# Mutations in a helical minibinder against a ubiquinone biosynthesis O-methyltransferase

The target was a bacterial ubiquinone biosynthesis O-methyltransferase, or possibly one domain of it: MTTIDKIEIQKFSKLAKDWWNPNGKFKPLHLFNPSRINFIKEKLISHFNIDRNKDKPLSELKILDIGCGGGLLCEPLYRLGATMIGIDASYNNIEVAKLHAKEMGLNIEYTCCSPEKLNLNNEFDVILNMEVIEHVSNTNLFIKNCSQLIKKNGIMFVATINKNLKSYFFAILGAEYILRWLPIGTHDWDKFLTPEELEVLTNKNGFTSDESIGLKFNLFSKKWYQSADVSVNYISTFLKD

The starting design was a 65-residue minibinder: SEEEIEEQIEAVAGLIEALQLELIIVFYSDDGDEEEEEELEEMLKDAEDLAERLRERLRRARARQ

This is the structural model for those sequences.
């Protein structure tokens, strides 16, 4: 082990502590995660006709998490039995994820790359696009690449903020309150998609729409929960043709 | 009116949800616009304070006969 290796390990150990501290900087993600994991688990059990009483229900599934960050979604799904592959464009994120998975004794494959660099076809039962599509410059090409990676009868999850929320804020809150949120009113809302726009995009790229659900937050319990209301945010599922 | 306050609370709850998700999006892009992250955190705190004030108004409106 070299001095450079020791310095790098110490750096990524600090970053991993930050990512995985449920009461630190990443608290919103830690609060959000259980509701997402539950929806993913239940949808996969239903879609693949998995026995609900099975101890490791996802054990026959190979799942790609695009934009995996520090691994907060990969590790719980791995513990449910899935073969997990995480990719992220950030070298730091991937090294954090690798280090934390090693510390926890988990065998998860992490790669710093974009989806087109995987050079795989029909490899995955499941693709997760959780809060990623708003960073993608060419969304059509991105979804096309996902279509090539996913198996027939596979399922893709896409989660993002609903583009329509902007006009809702301005109509309901009124001028008295809007000055505090001028920065959010100036965000590039064009990076977000409505469920309908996402449906059009995915349908022309080899997917059939399945379901959309919303997630809502209780301010007192500090818990997210599943809802039919997609007006703020949503998770949509798509089946590979 | 009570109905108007309830609608405003629901809208602010949606704003709080969106702000939390914007922070999550920033975390995934993590090569780091710390200024954007701090701005979102301030906006979230302000929205939570607004929600609390609106609930107080609703409580007072419901207490009148």
């Amino acid at each position: 082990m070299t001095t450079i290796d020791k310095i790098e390990i110490q750096k990524f150990s600090k970053l991993a502590k930050d990512w995985w501290n449920p009461n630190g900087k990443f608290k919103p993600l830690h609060l959000f995660n259980p509701s997402r994991i539950n929806f993913i688990k239940e949808k996969l059990i239903s879609h693949f006709n998995i026995d609900r009483n099975k101890d490791k229900p996802l054990s026959e599934l190979k799942i790609l998490d695009i934009g995996c960050g520090g691994g907060l979604l990969c590790e719980p799904l791995y513990r449910l039995g899935a073969t997990m592959i995480g990719i992220d464009a950030s070298y730091n994120n991937i090294e954090v994820a690798k280090l934390h998975a090693k510390e926890m004794g988990l065998n998860i494959e992490y790669t710093c790359c974009s989806p087109e660099k995987l050079n795989l076809n029909n490899e995955f039962d499941v693709i997760l696009n959780m809060e990623v599509i708003e960073h993608v410059s060419n969304t059509n090409l991105f979804i096309k690449n996902c279509s090539q990676l996913i198996k027939k009868n596979g399922i893709m999850f896409v989660a993002t903020i609903n583009k329509n929320l902007k006009s809702y804020f301005f109509a309901i809150l009124g001028a008295e309150y809007i000055l505090r949120w001028l920065p959010i009113g100036t965000h590039d809302w064009d990076k977000f998609l409505t469920p309908e726009e996402l449906e059009v995009l995915t349908n022309k790229n080899g997917f059939t729409s399945d379901e959309s659900i919303g997630l809502k937050f209780n301010l007192f319990s500090k818990k997210w929960y599943q809802s039919a209301d997609v007006s703020v945010n949503y998770i949509s599922t798509f089946l590979k043709d | 009116s009570e109905e108007e306050i309830e609608e405003q609370i629901e809208a602010v709850a949606g704003l709080i949800e969106a702000l939390q998700l914007e922070l999550i999006i920033v975390f995934y892009s993590d090569d780091g616009d710390e200024e954007e992250e701090e701005e979102l955190e301030e906006m979230l705190k302000d929205a939570e304070d607004l929600a609390e004030r609106l609930r107080e108004r609703l409580r007072r409106a419901r207490a009148r006969q």

The binder consisted of two helices joined by a loop. The first lay across a largely hydrophobic site that included target Phe32, Ile161, Phe169, Phe217 and Trp224, and the second passed over target Tyr177 and Trp181. Every structure and binding outcome described here came from computation rather than experiment. Each mutant was made from, and compared with, the best binder so far, called the template.

## The first helix

The predicted binding call for valine 12 to leucine with tyrosine 28 to valine was no change. Binder Val12 had only grazed target Leu173, whereas leucine reached Trp181. Binder Tyr28 had rested on target Leu29, Gly67 and Gly69, and valine exchanged these for Trp19 and a backbone hydrogen bond to Asn93. Gains and losses may have cancelled, and the starting design remained the template.

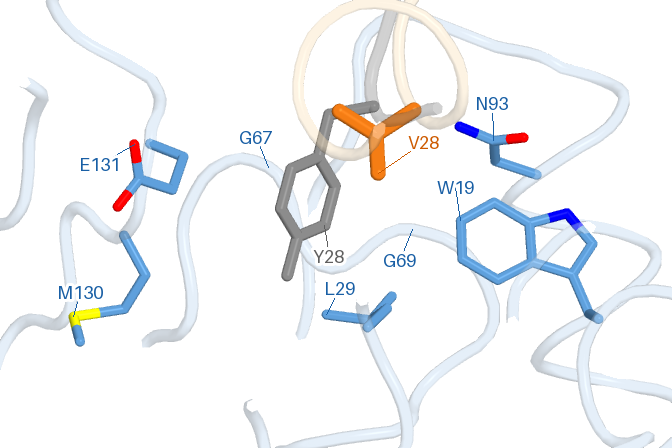
Tyrosine 28 to valine near target Trp19, Leu29 and Asn93, with the old side chain gray, the new one orange and target residues blue. Here and below, any dashes link polar atoms that lie close in one sampled model; the text counts only contacts that most of the models share.

The isoleucine 24 to phenylalanine mutant was assessed next, and its predicted binding was judged worse. Isoleucine had fitted against target Pro28, Leu29 and Phe32. Phenylalanine met only Phe26, and the binder shifted, suggesting that the rigid ring was too bulky for the original space. The mutation was discarded.

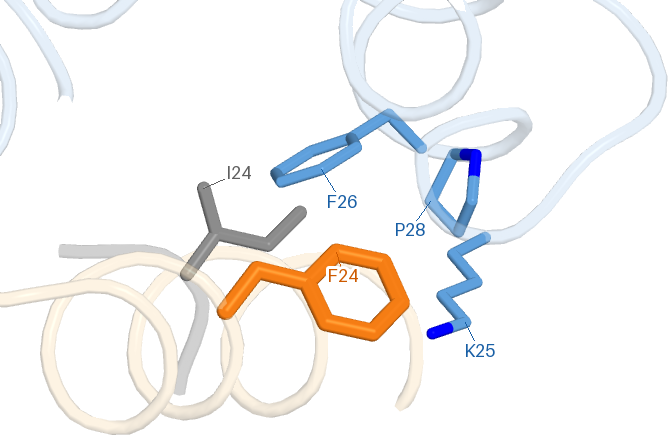
Isoleucine 24 to phenylalanine near target Lys25, Phe26 and Pro28, with the old binder laid onto the new pose.

With glutamate 22 to methionine, the computed interface was likely better than that of the template. Glutamate had lain against target Ile161, whereas methionine packed on His187 and Trp189. A flexible, uncharged side chain probably suited these rings and avoided the cost of burying a carboxylate. This mutant became the template.

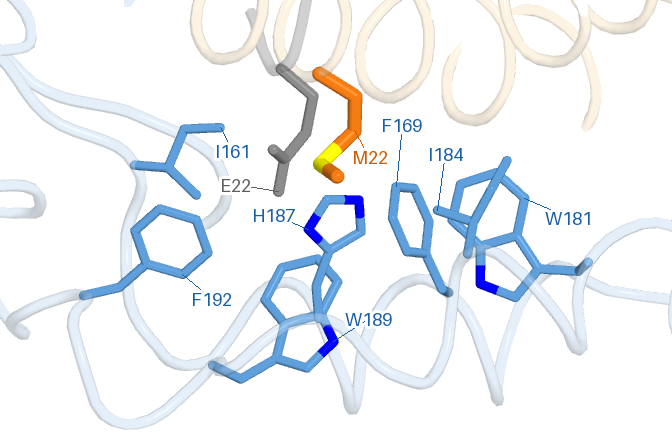
Glutamate 22 to methionine among target Ile161, His187 and Trp189.

## The second helix and neighbouring positions

For aspartate 33 to asparagine with arginine 55 to phenylalanine, the predicted call was a gain. Binder Asp33 had made no stable contact, and asparagine only brushed target Ile184 and Thr186. Binder Arg55 had packed on target Leu219 and Phe220 and hydrogen-bonded to the Leu219 backbone, but lay near the like-charged Lys222. Phenylalanine gave up the bond, kept the packing and removed the repulsion. That plausibly helped, although neither mutation was tested alone. Both entered the template.

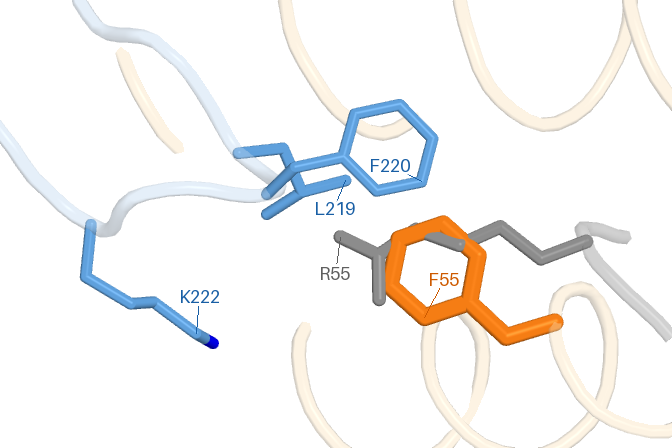
Arginine 55 to phenylalanine beside target Leu219, Phe220 and Lys222.

A mutant combining alanine 13 to proline, glutamate 36 to phenylalanine and leucine 40 to isoleucine was judged far worse in predicted binding. Binder Glu36 had hydrogen-bonded to target Trp181 and His187, whereas phenylalanine retained only packing on Ile184. Binder positions 13 and 40 lost their hold on target Leu219 and Trp181, respectively, and proline may also have distorted the first helix. Any of these could have contributed, and none was kept.

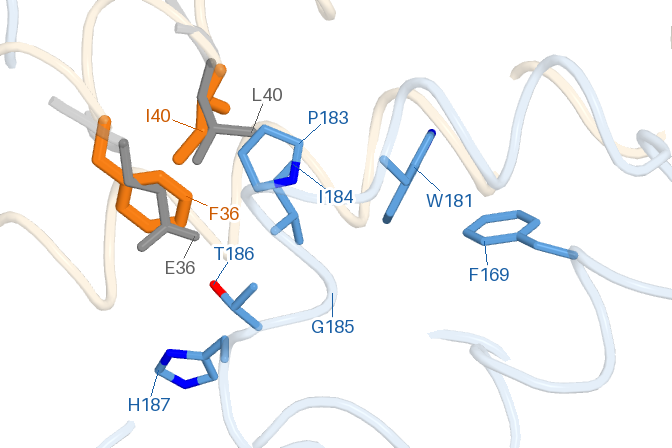
Glutamate 36 to phenylalanine and leucine 40 to isoleucine near target Trp181, Ile184 and His187.

Isoleucine 9 to tyrosine with leucine 21 to tyrosine gave a computed interface likely equal to the template's. Binder Tyr9 packed on target Leu219, which isoleucine had hardly reached. Binder Leu21 had sat among target Phe32, Ile161, Trp224 and Asn233. Tyrosine lost Trp224 but hydrogen-bonded to Glu131 and the Thr160 backbone. The added contacts brought no evident net benefit, and the template stood.

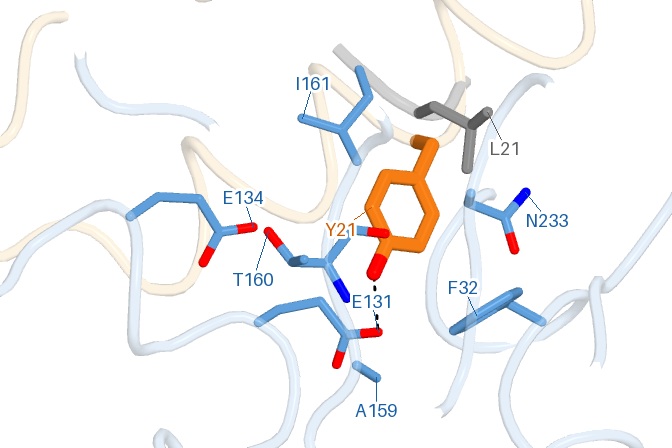
Leucine 21 to tyrosine among target Phe32, Glu131, Thr160 and Ile161.

The call for leucine 44 to phenylalanine with alanine 51 to asparagine was a predicted loss. Binder Leu44 had just touched target Pro28, and phenylalanine found no lasting partner. Binder Asn51 packed on target Leu219, as alanine had. The pose shifted, but these small local differences did not explain the result. Both mutations were dropped.

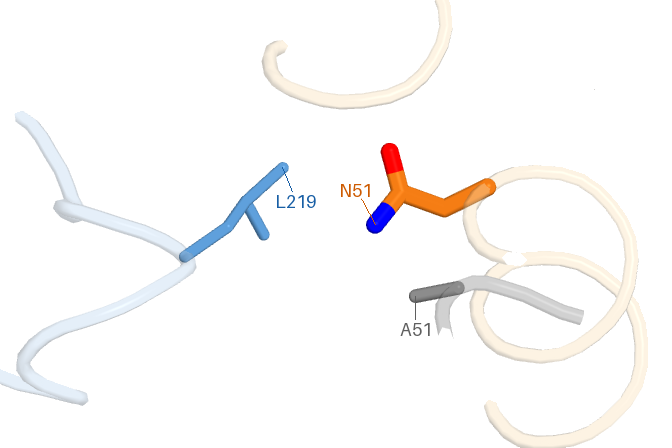
Alanine 51 to asparagine beside target Leu219.

Set against the template, the glutamate 35 to alanine mutant was judged equivalent in predicted binding. Glutamate had packed on target Ile184, which alanine scarcely reached, so this contact appeared dispensable. The template was unchanged.

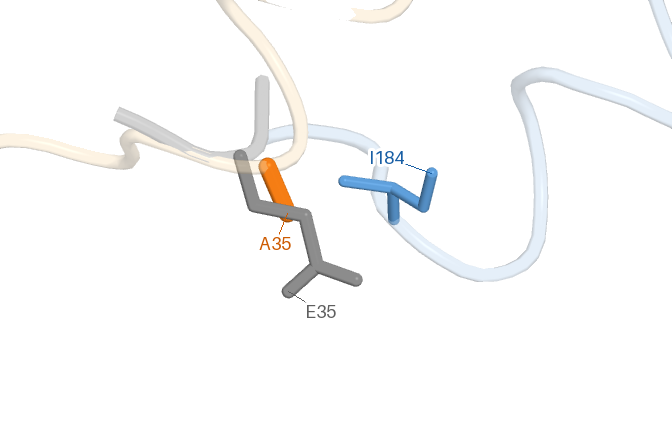
Glutamate 35 to alanine beside target Ile184.

## The central hydrophobic surface

The computed interface for glutamine 20 to methionine was likely worse than the template's. Methionine kept glutamine's contacts with target Pro28, Phe217 and Trp224 and added Leu31, so local packing did not account for the decline. Elsewhere, binder Glu36 lost its packing on target Ile184 and His187. Glutamine was retained.

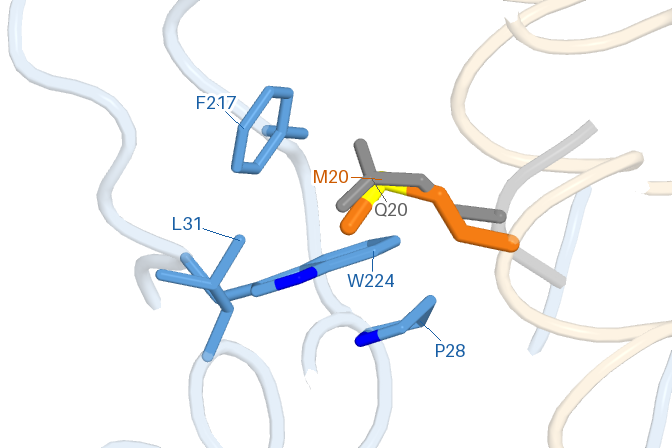
Glutamine 20 to methionine among target Pro28, Leu31, Phe217 and Trp224.

For leucine 21 to phenylalanine, the predicted call was a loss. The ring touched the same target residues as leucine, namely Phe32, Ile161, Trp224 and Asn233, while binder Met22 lost target Trp189. A ring here may have carried a steric cost, which tyrosine could offset with hydrogen bonds and phenylalanine could not. Leucine stayed in the template.

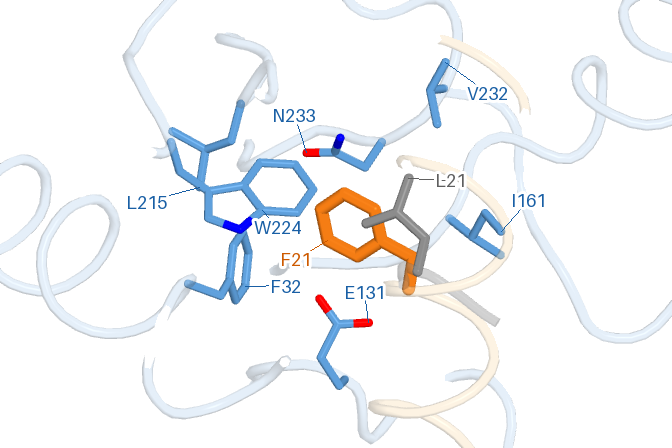
Leucine 21 to phenylalanine among target Phe32, Ile161, Trp224 and Asn233.

The alanine 18 to arginine mutant was judged equivalent to the template in modelled binding. Alanine had touched target Phe169, and arginine extended to Leu165, Tyr168 and Val232 as well. The wider packing was perhaps offset by placing a charge among hydrophobic groups. The mutation was not adopted.

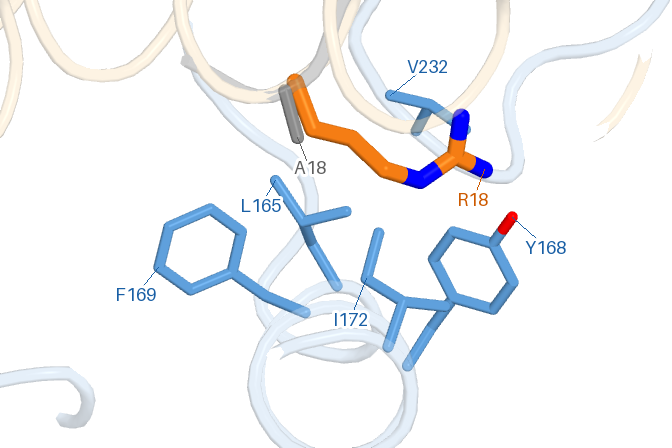
Alanine 18 to arginine near target Leu165, Tyr168, Phe169 and Val232.

Together, glycine 14 to lysine, leucine 15 to tyrosine and glutamine 20 to arginine gave a computed interface likely far worse than the template's. Binder Gly14 had barely met the target, whereas lysine packed on Tyr168 and Val232 and hydrogen-bonded to Ser231. Binder position 15 moved from target Ile172 and Leu173 to Phe169, and binder position 20 kept target Phe217 and Trp224 but lost Pro28. The pose shifted, possibly because the enlarged side chains crowded the site. All three were discarded, their separate effects unresolved.

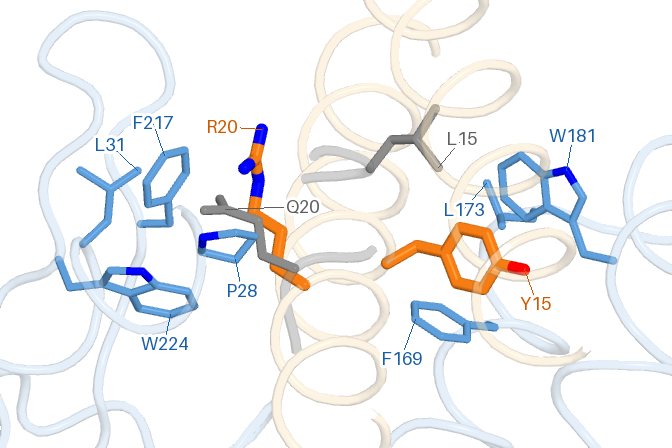
Glutamine 20 to arginine and leucine 15 to tyrosine near target Phe169, Leu173, Phe217 and Trp224.

The predicted call for leucine 21 to glutamate with aspartate 30 to glutamate was a loss. Binder Glu21 hydrogen-bonded to target Asn233, but lost leucine's contact with Trp224 and brought a negative charge close to Glu131. Binder position 30 exchanged a faint contact with target Ala89 for packing on Ser90, and the pose moved. Repulsion within a mostly hydrophobic pocket was a plausible cause, though not isolated. Neither mutation was kept.

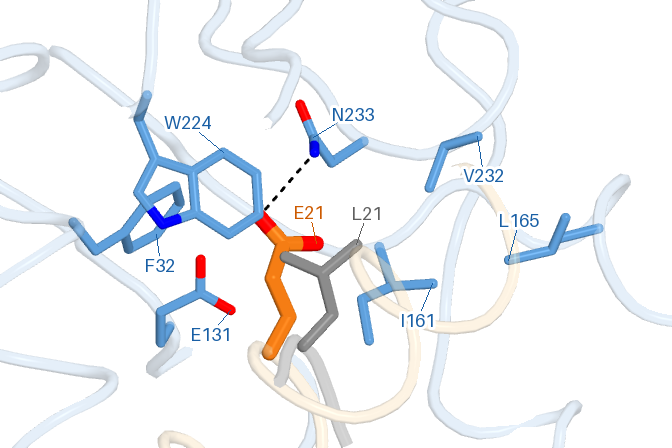
Leucine 21 to glutamate near target Glu131, Trp224 and Asn233.

When leucine 40 to isoleucine was assessed alone, its predicted binding was judged worse. Leucine had packed on target Trp181, whereas isoleucine held no consistent contact and the binder shifted. Branching nearer the backbone probably suited this spot poorly, and may have contributed to the larger decline of the earlier triple mutant containing it. Leucine was retained.

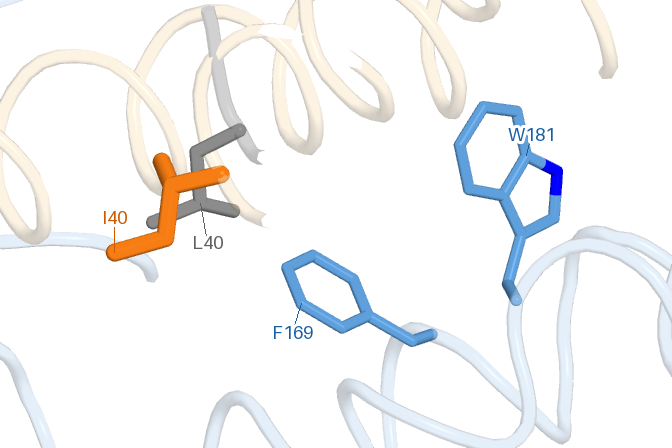
Leucine 40 to isoleucine near target Phe169 and Trp181.

For leucine 21 to tyrosine alone, the computed interface was likely equal to the template's. Tyrosine again gave up target Trp224 and hydrogen-bonded to Glu131 and the Thr160 backbone. This supported the inference that its hydroxyl repaid the cost of the ring without surpassing leucine. The template stood.

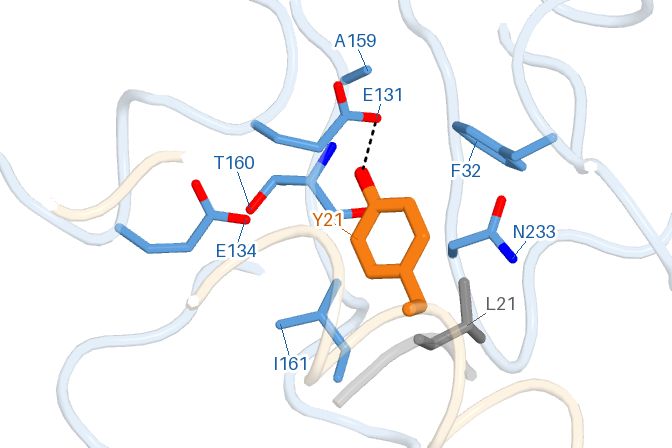
Leucine 21 to tyrosine near target Glu131, Thr160, Ile161 and Asn233.

## The end of the first helix and the loop

The predicted call for isoleucine 25 to serine, tyrosine 28 to histidine and aspartate 30 to proline was a gain. Binder Ile25 had packed on target Ile161 and Phe192, whereas serine hydrogen-bonded to Glu134 and made a backbone hydrogen bond to His135. Binder position 28 kept target Leu29 and traded Trp19 and Gly69 for Glu131. Binder Pro30 packed on target His135, where aspartate had only grazed Ala89. Smaller polar groups may have matched this acidic patch better, and proline may have steadied the loop, but credit could not be divided. All three entered the template.

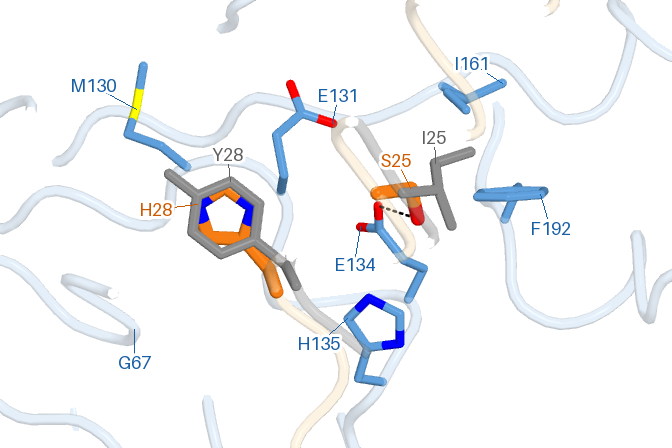
Isoleucine 25 to serine and tyrosine 28 to histidine near target Glu131, Glu134 and His135.

A mutant carrying methionine 22 to isoleucine, phenylalanine 27 to alanine and glutamate 42 to aspartate was judged equivalent in predicted binding. Binder Ile22 kept target His187 and Trp189 but lost Ile184, and binder Ala27 kept target Phe26 but lost Lys25. Either acid at binder position 42 barely reached target Arg180. The lost contacts appeared to matter little, and the template was unchanged.

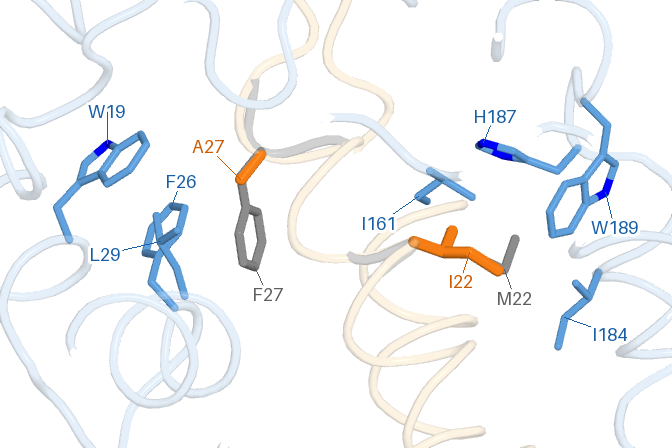
Methionine 22 to isoleucine and phenylalanine 27 to alanine near target Phe26, Ile184, His187 and Trp189.

With leucine 21 to glutamine, leucine 23 to aspartate and serine 25 to asparagine, the computed interface was likely far worse than the template's. Binder Gln21 hydrogen-bonded to target Glu131 and Asn233 but lost Phe32 and Trp224. Binder position 23 still only skimmed target Pro28, and binder Asn25 kept serine's hydrogen bonds while adding packing on target Glu134, Ile161 and Phe192. Polar bonds at position 21 perhaps could not replace hydrophobic packing, although the other mutations may have contributed. None was carried forward.

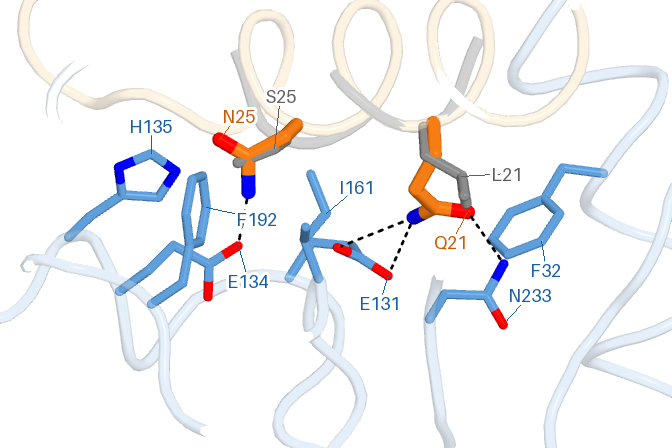
Serine 25 to asparagine and leucine 21 to glutamine near target Phe32, Glu131, Glu134 and Asn233.

## The resulting interface

The best design carried Met22, Ser25, His28, Pro30, Asn33 and Phe55, and its sequence was: SEEEIEEQIEAVAGLIEALQLMLISVFHSPDGNEEEEEELEEMLKDAEDLAERLFERLRRARARQ

Its predicted binding was far better than that of the starting design, and its interface was modelled with confidence.

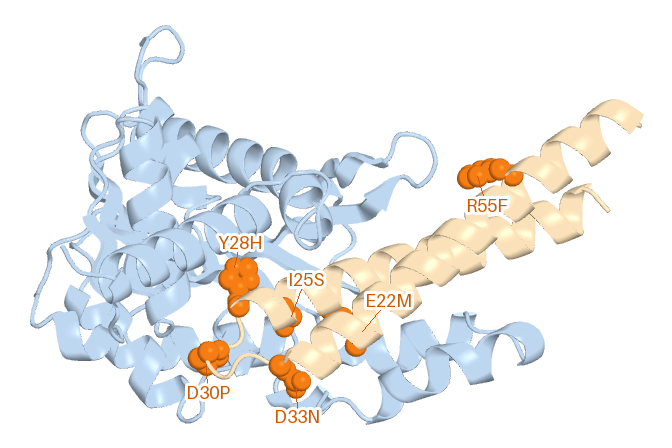
The whole final complex, with the target pale blue, the binder pale orange and side chains that differ from the start shown as orange spheres.

The predictions favored a hydrophobic centre of closely fitting, non-aromatic side chains: binder Leu21 against target Phe32, Ile161 and Trp224, binder Ile24 against target Pro28, Leu29 and Phe32, and binder Met22 against target His187 and Trp189. Tyrosine was tolerated at position 21, and isoleucine at 22 within a combined mutant. Binder Gln20, on target Phe217 and Trp224, was preferred to methionine, as was Leu40 to isoleucine near target Trp181. Binder Met43, Ala47 and Leu50 also covered that tryptophan, but were never varied.

Around this centre, the predictions favored binder Ser25, His28 and Pro30 as a set facing target Glu131, Glu134 and His135. They also favored binder Phe55, on target Leu219, when paired with Asn33. Binder Glu36 kept a hydrogen bond to target His187, though its value was not isolated.

The predictions argued against phenylalanine at binder positions 21 and 24 and, less directly, against glutamate or glutamine at 21, proline within the first helix, and enlarging positions 14, 15 and 20 together. Extra contacts alone did not reliably improve predicted binding, which seemed to depend more on matching each side chain's shape and charge to its part of the target.